Interviewer: The target is a putative gamma-glutamylcyclotransferase from Dikarya.

Target sequence: MVTQPTPIFIYGTLCALPWLSCLLTGDAANVDAVSPLLRRATAREFRRHSVWWRIGEIHGDAPAAVASEDGMIDGYLLTLQTTSQRQKIDDFEGEGESYKRAPVIVDVLRDDGSTEEQIQANIYVWNGDPKKISSDPWDLDTFINERLQNWLDLFAGAEFVGEDETPEAGK

Starting nanobody, numbered sequentially: EVKLVESGGGLVQPGGSLRLSCAASGSSIILMLMGWYRQTPGKQRDLVADILTNGNANYGDSVKGRFTISRDNTKNTVYLQMNSLKPEDTAVYYCYGTTFTPDVYWGQGTQVTVSS

Structure prediction before any mutation:
């Protein structure tokens, strides 16, 4: 049996299927190719906060998981089929030094919200200046409803490459 | 580790041109907002230009029409073409990059001097 990459718990912008589709396949409309890779899950002992940023006239917020003994994040277990797919996720989530990859045990949920099983995964957690963490929670529905299209427009025409891929010209 | 290294600075006469380069390593610039700031002694860094992943560029008012920012993803490099240089363009020019998660990186700077 070929060993698949360790799954990753996602809790931020990648939970928006058009963005996940864009990153993994280059086509934000290709949601049917990525939705089977996700299972609802929770990660205990973390909270999801906003990190606000501003560059000139451009500003926004980013999600950040921070360790918290009584916290919990609702998100998804993302099970990838190839090391190339995993590299695309790691390149995006691990960009820079403000986030680091850590092990996590997640509760994968049944439809009724009860725990089906616990799975060892990775999570990207905040590793930057604690003073940049706001007390405001980061909100996925707000991202999807109000900011997702502008987010996708920022990456229009970009080609994301796994370690062993070559992007095609003219896409 | 992401590193940004500037080159192309130097001494040039008023009205001349220079092309600055910023070579990135440790990460692909395709996931980054890239740009240039400049600083004169005793002042804060001022935005010169930036360029989004989709190619949209913004310029500071004092350089509009004279400077052009561009990127070459195959060389992982961002450029600043500086034309019609004036003595007030004399500064240390810093390459700048940010990820959307958001990490901020600065180069070490390259001196540009516009003088007769």
């Amino acid at each position: 049996m070929v060993t698949q990459p360790t799954p990753i718990f996602i809790y931020g912008t990648l939970c928006a299927l058009p963005w996940l589709s864009c990153l993994l396949t280059g086509d934000a409309a290709n949601v049917d190719a990525v939705s089977p890779l996700l299972r609802r899950a929770t990660a205990r002992e973390f909270r999801r906060h906003s990190v606000w940023w501003r560059i000139g006239e451009i500003h926004g917020d980013a999600p950040a998981a921070v360790a918290s003994e009584d916290g919990m994040i609702d998100g998804y277990l993302l099970t990838l089929q190839t090391t190339s797919q995993r590299q695309k996720i790691d390149d995006f989530e691990g960009e820079g030094e403000s986030y680091k990859r850590a092990p996590v045990i997640v509760d994968v949920l049944r439809d009724d919200g009860s725990t089906e099983e616990q799975i060892q995964a990775n999570i990207y957690v905040w590793n930057g200046d604690p003073k940049k963490i706001s007390s405001d929670p980061w909100d996925l529905d707000t991202f999807i409803n109000e900011r997702l299209q502008n987010w996708l427009d920022l990456f229009a025409g970009a080609e994301f490459v796994g370690e062993d891929e070559t992007p095609e010209a003219g896409k | 580790e992401v590193k940004l290294v500037e080159s192309g600075g130097g001494l040039v006469q008023p009205g001349g041109s220079l092309r600055l380069s910023c070579a990135a390593s440790g990460s692909s610039i395709i996931l980054m907002l890239m740009g240039w700031y400049r600083q004169t002694p005793g002042k804060q860094r001022d935005l010169v230009a930036d360029i989004l992943t989709n190619g949209n560029a913004n310029y500071g008012d004092s350089v509009k029409g004279r400077f052009t920012i561009s990127r070459d993803n195959t060389k992982n490099t961002v450029y600043l073409q500086m034309n019609s240089l004036k003595p007030e363009d004399t500064a240390v020019y810093y390459c700048y990059g940010t990820t959307f998660t958001p990490d901020v990186y600065w180069g070490q700077g390259t001196q540009v001097t516009v003088s007769s």

Designer: Every structure and binding outcome here is predicted, not measured.

Interviewer: Does T99M, in the binder's CDR3, weaken predicted binding?

Designer: No, it is about the same. Neither threonine nor methionine yields a reliable pose to interpret. The starting design remains the reference.

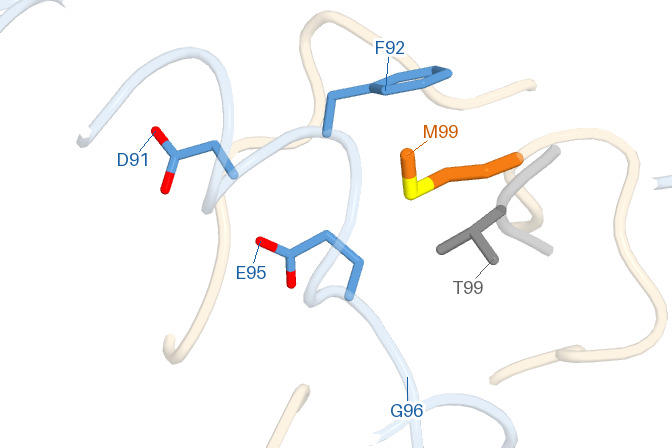
T99M near target Asp91 and Phe92, with the old side chain gray, the new one orange and target residues blue. In every panel, a dashed line is a polar contact in that particular model; the text follows the consensus of the predictions, so the two can differ.

Interviewer: Is binding predicted to improve with D103K, also in CDR3?

Designer: No, it worsens. The charge is reversed, but both poses are too uncertain to show why that matters. Aspartate stays.

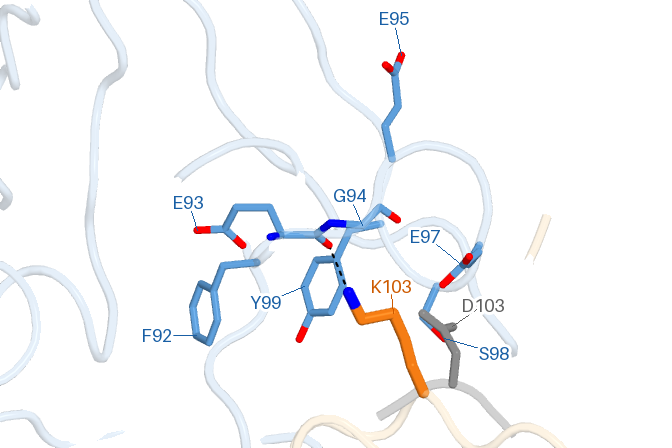
D103K near target Glu93, Glu95 and Glu97.

Interviewer: What is the expected outcome of M32P, in CDR1?

Designer: Probably much improved binding. A credible pose emerges, with the new proline against the target's Leu154 and Phe155. Its compact ring may suit that hydrophobic patch while stiffening the loop. This mutant becomes the reference.

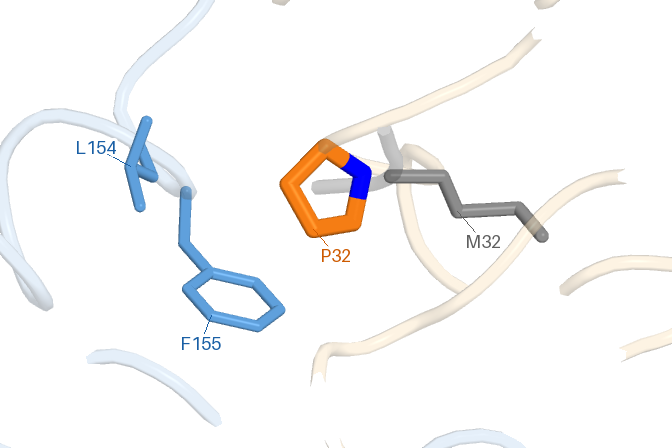
M32P beside target Leu154 and Phe155, with the earlier binder overlaid on the mutant's pose.

Interviewer: Does Y96R, in CDR3, make the binder less effective in the model?

Designer: Yes, far less. Tyrosine rests against target Ile55, whereas arginine finds no stable partner. The binder shifts, and its Pro32 trades target Leu154 for Ile55. A charged side chain probably replaces the aromatic surface poorly, so tyrosine stays.

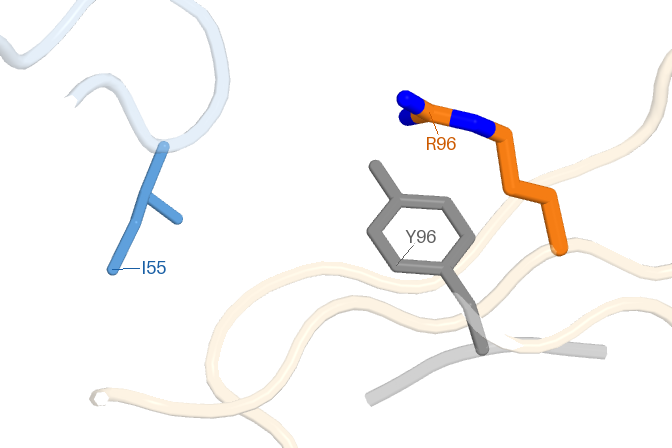
Y96R beside target Ile55.

Interviewer: Is the mutant with T101L, in CDR3, predicted to bind better?

Designer: No, far worse. Threonine touches target Phe92, while leucine lies against Glu93 instead. The binder's Thr99 also loses its packing on Phe92, and Pro32 leaves Leu154. Leucine may be too bulky here, and it is dropped.

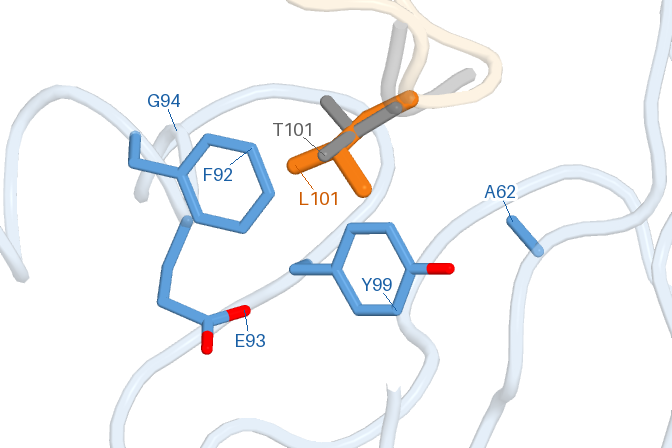
T101L near target Phe92, Glu93 and Tyr99.

Interviewer: What should we expect from T53I, in CDR2?

Designer: Probably greatly diminished binding. Threonine hydrogen-bonds to the backbone of target Leu154, and with isoleucine no dependable pose remains. Both side chains are branched, so the missing hydroxyl is the likely cause. We keep threonine.

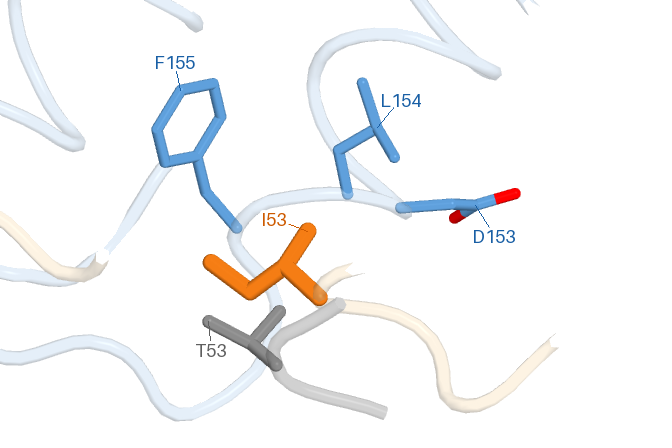
T53I near target Asp153, Leu154 and Phe155.

Interviewer: Does D103P reduce predicted binding?

Designer: Yes. In the reference, aspartate hydrogen-bonds to the target backbone from Gly96 through Tyr99, and to the Ser98 side chain. Proline merely leans on Gly94, Glu97 and Ser98, and the binder's Thr99 and Thr101 lose contacts with Phe92. This position may need a polar group, so the reference stands.

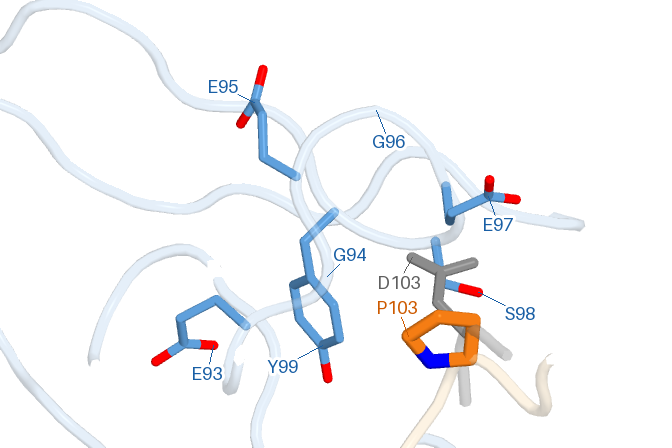
D103P beside the target stretch from Glu93 to Tyr99.

Interviewer: Does the model favor I29G, in CDR1?

Designer: No, predicted binding is far worse. Isoleucine nestles against Lys88, Asp91 and Phe92 on a target helix. Glycine removes that packing and probably loosens the loop, and the pose becomes uncertain. Isoleucine stays.

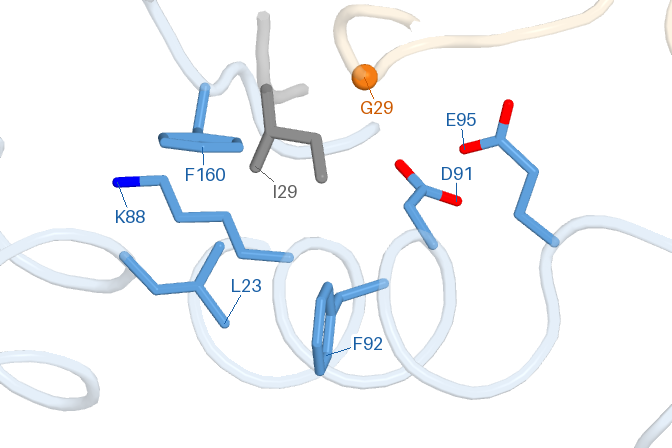
I29G near target Lys88, Asp91 and Phe92.

Interviewer: What is the forecast for D50S, in CDR2?

Designer: Probably much weaker binding. Aspartate only grazes target Gly56, yet serine leaves no convincing pose. The contacts do not explain so large a loss. Aspartate is retained.

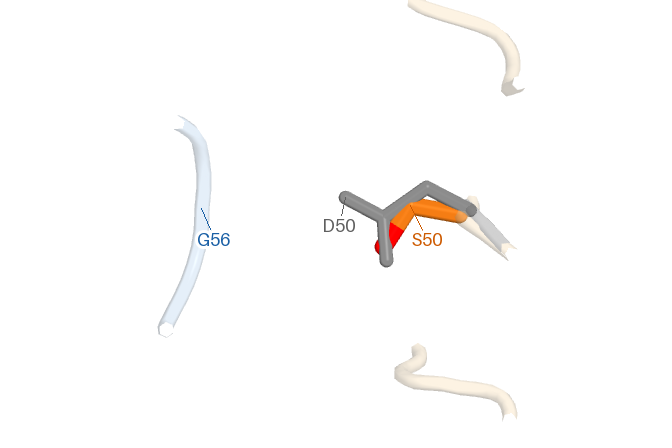
D50S near target Gly56, with the mutant overlaid on the reference pose.

Interviewer: Is D103N predicted to make the binder less effective?

Designer: No, more effective. Asparagine gives up aspartate's hydrogen bonds and simply touches target Gly94, so those bonds are evidently dispensable. As the pose shifts, the binder's Asn73 bonds to the backbone of target Ala158, and the backbone of its Thr101 bonds to target Tyr99. Shedding a negative charge near the target's glutamates while staying small and polar may help. This mutant is the new reference.

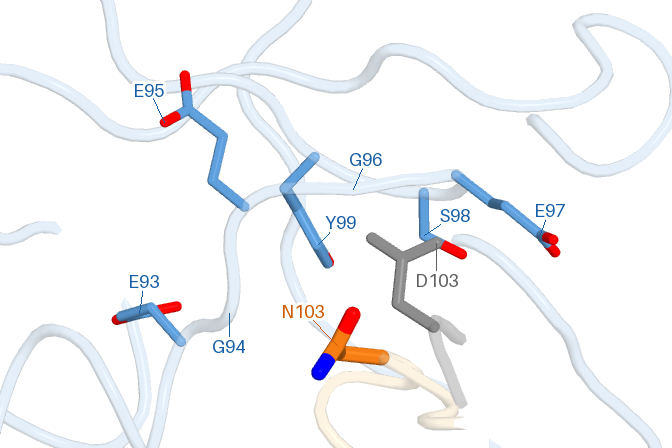
D103N near target Glu93, Gly94 and Glu97.

Interviewer: Does N103L improve predicted binding?

Designer: No, it is far worse. Leucine keeps the contact with target Gly94 and adds Glu97, but the binder moves, breaking its Asn73 bond to Ala158 and its Leu33 contact with Ile58. Neutrality alone seems insufficient beside this polar loop. Asparagine stays.

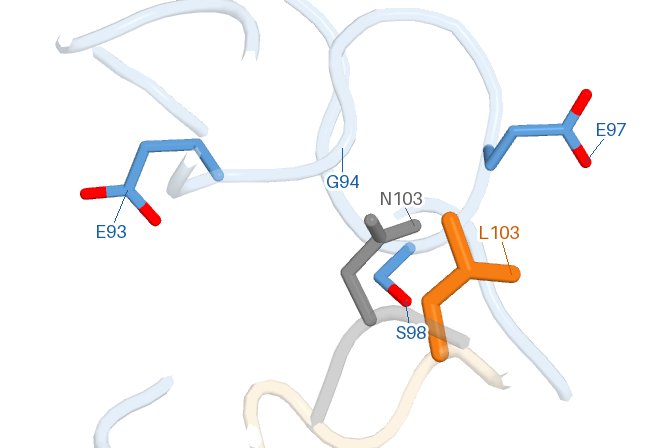
N103L near target Gly94 and Glu97.

Interviewer: What is the expected outcome of T53D?

Designer: Probably sharply diminished binding. Threonine both packs against target Leu154 and bonds to its backbone, while aspartate only touches Phe155. The binder shifts, and its Asn73 leaves Ala158. Like isoleucine, a charged aspartate has no hydroxyl to donate to a backbone carbonyl, which may explain both results. Threonine remains.

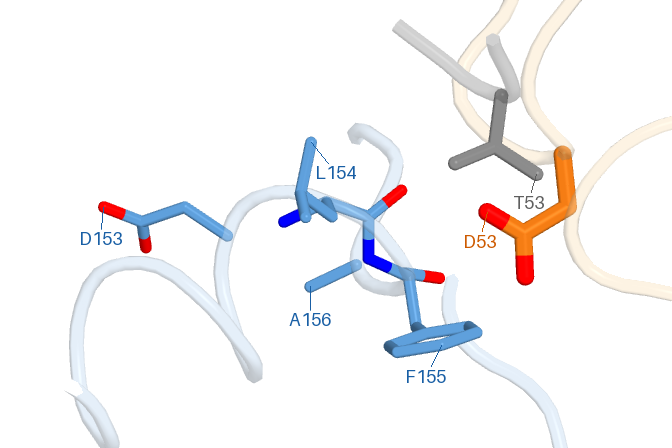
T53D near target Leu154 and Phe155.

Interviewer: Does I29Q weaken binding in the prediction?

Designer: Yes, greatly. Glutamine still reaches target Asp91 and Phe92 but loses Lys88. The pose changes, and the binder's Thr99 lets go of Phe92, despite new hydrogen bonds elsewhere. Together with glycine, this suggests a need for hydrophobic bulk, so we keep isoleucine.

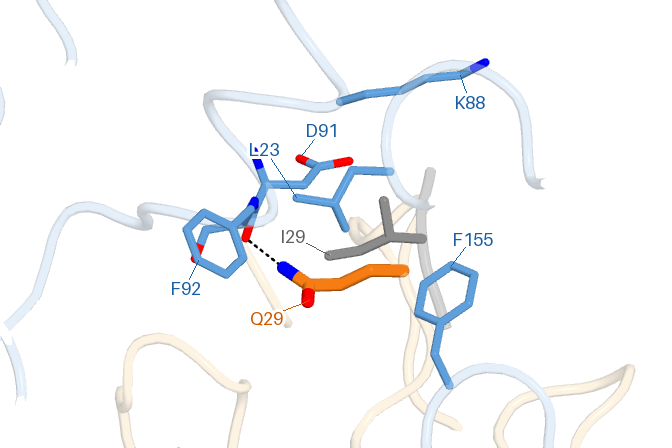
I29Q near target Lys88, Asp91 and Phe92.

Interviewer: Is binding predicted to be better with T101L now that the binder carries Asn103?

Designer: No, worse. Leucine packs against target Phe92, Glu93 and Tyr99, but threonine's hydrogen bond to the Glu93 backbone goes, as does the main-chain bond to Tyr99. The binder also shifts its Asn73 off Ala158. A small polar residue seems preferable in both settings, and threonine stays.

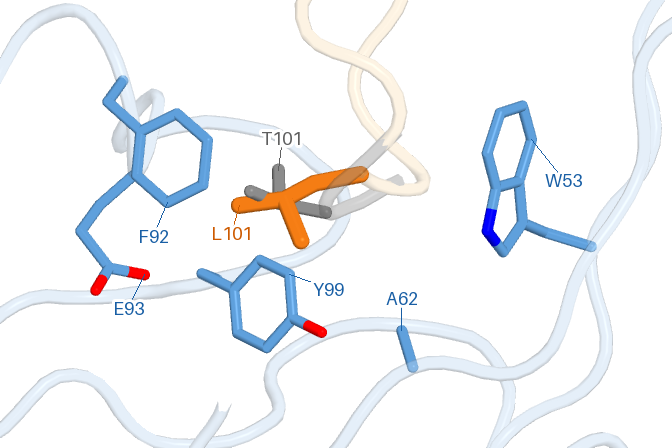
T101L near target Phe92, Glu93 and Tyr99.

Interviewer: What is the likely effect of Y105W, in CDR3?

Designer: Probably diminished binding. Tyrosine hydrogen-bonds to the backbone of target Asp91, whereas tryptophan just rests on Gly94. The binder's Asn73 bond to Ala158 also breaks as the pose moves. The larger ring apparently cannot make up for the hydroxyl, so tyrosine is kept.

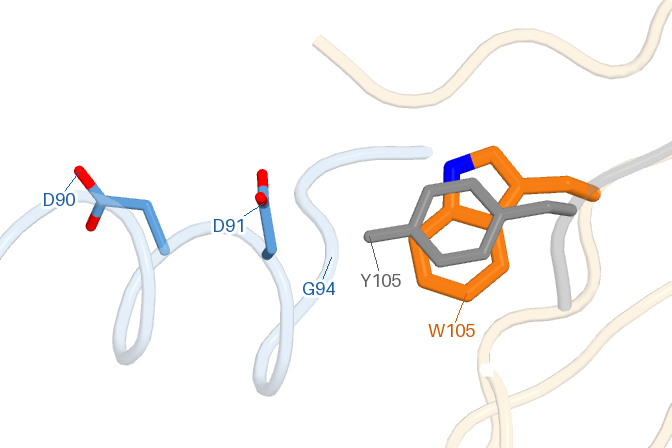
Y105W near target Asp91 and Gly94.

Interviewer: Does F100V, in CDR3, leave a less effective binder in the model?

Designer: Yes. Phenylalanine sits among target Trp53, Ile58, Trp151 and Leu154. Valine touches these and Phe155 too, but probably fills the space less well. The pose shifts, costing the binder its Thr101 bond to Glu93 and its Asn73 contact with Ala158. Phenylalanine stays.

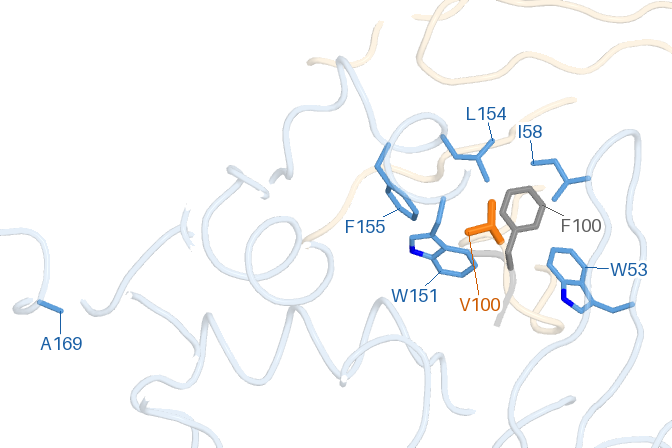
F100V among target Trp53, Ile58, Trp151, Leu154 and Phe155.

Interviewer: Which design comes out best overall?

Designer: The one carrying M32P and D103N. It is predicted to bind far better than the start, with moderate confidence in its interface.

Its sequence is: EVKLVESGGGLVQPGGSLRLSCAASGSSIILPLMGWYRQTPGKQRDLVADILTNGNANYGDSVKGRFTISRDNTKNTVYLQMNSLKPEDTAVYYCYGTTFTPNVYWGQGTQVTVSS

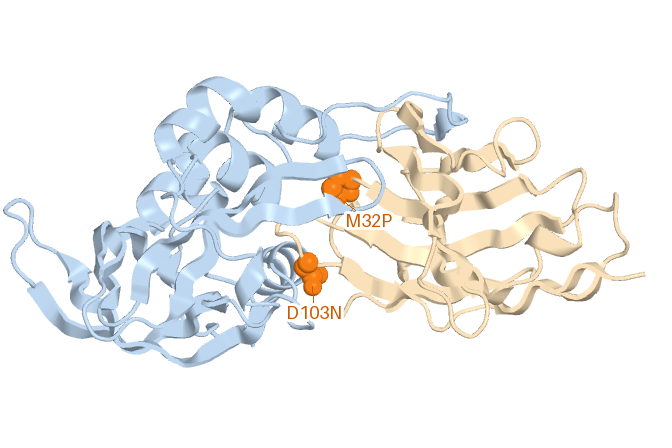
The final complex, with the target pale blue, the binder pale orange and the substituted side chains as orange spheres.

Interviewer: What does this target want from a binder?

Designer: The predictions favor hydrophobic packing supported by hydrogen bonds to the target's backbone. For packing, they favor the binder's compact Pro32 against Leu154 and Phe155, aromatic Phe100 between Trp53 and Trp151, Tyr96 on Ile55, and branched Ile29 against the helix bearing Phe92. For hydrogen bonds, they favor hydroxyls on the binder's Thr53, Thr101 and Tyr105, reaching target Leu154, Glu93 and Asp91 respectively.

Binder position 103 does best with small, neutral, polar asparagine, and Asp50 is worth keeping although its role is unclear. The binder's Gly55, Ala57, Ile69 and Arg71 also pair backbone to backbone with the target between Phe160 and Glu165, though no substitution probes them.

The predictions argue against replacing those hydroxyls with greasy bulk, putting charge at binder positions 53 or 96, shrinking 29 or 100, and using lysine, proline or leucine at 103.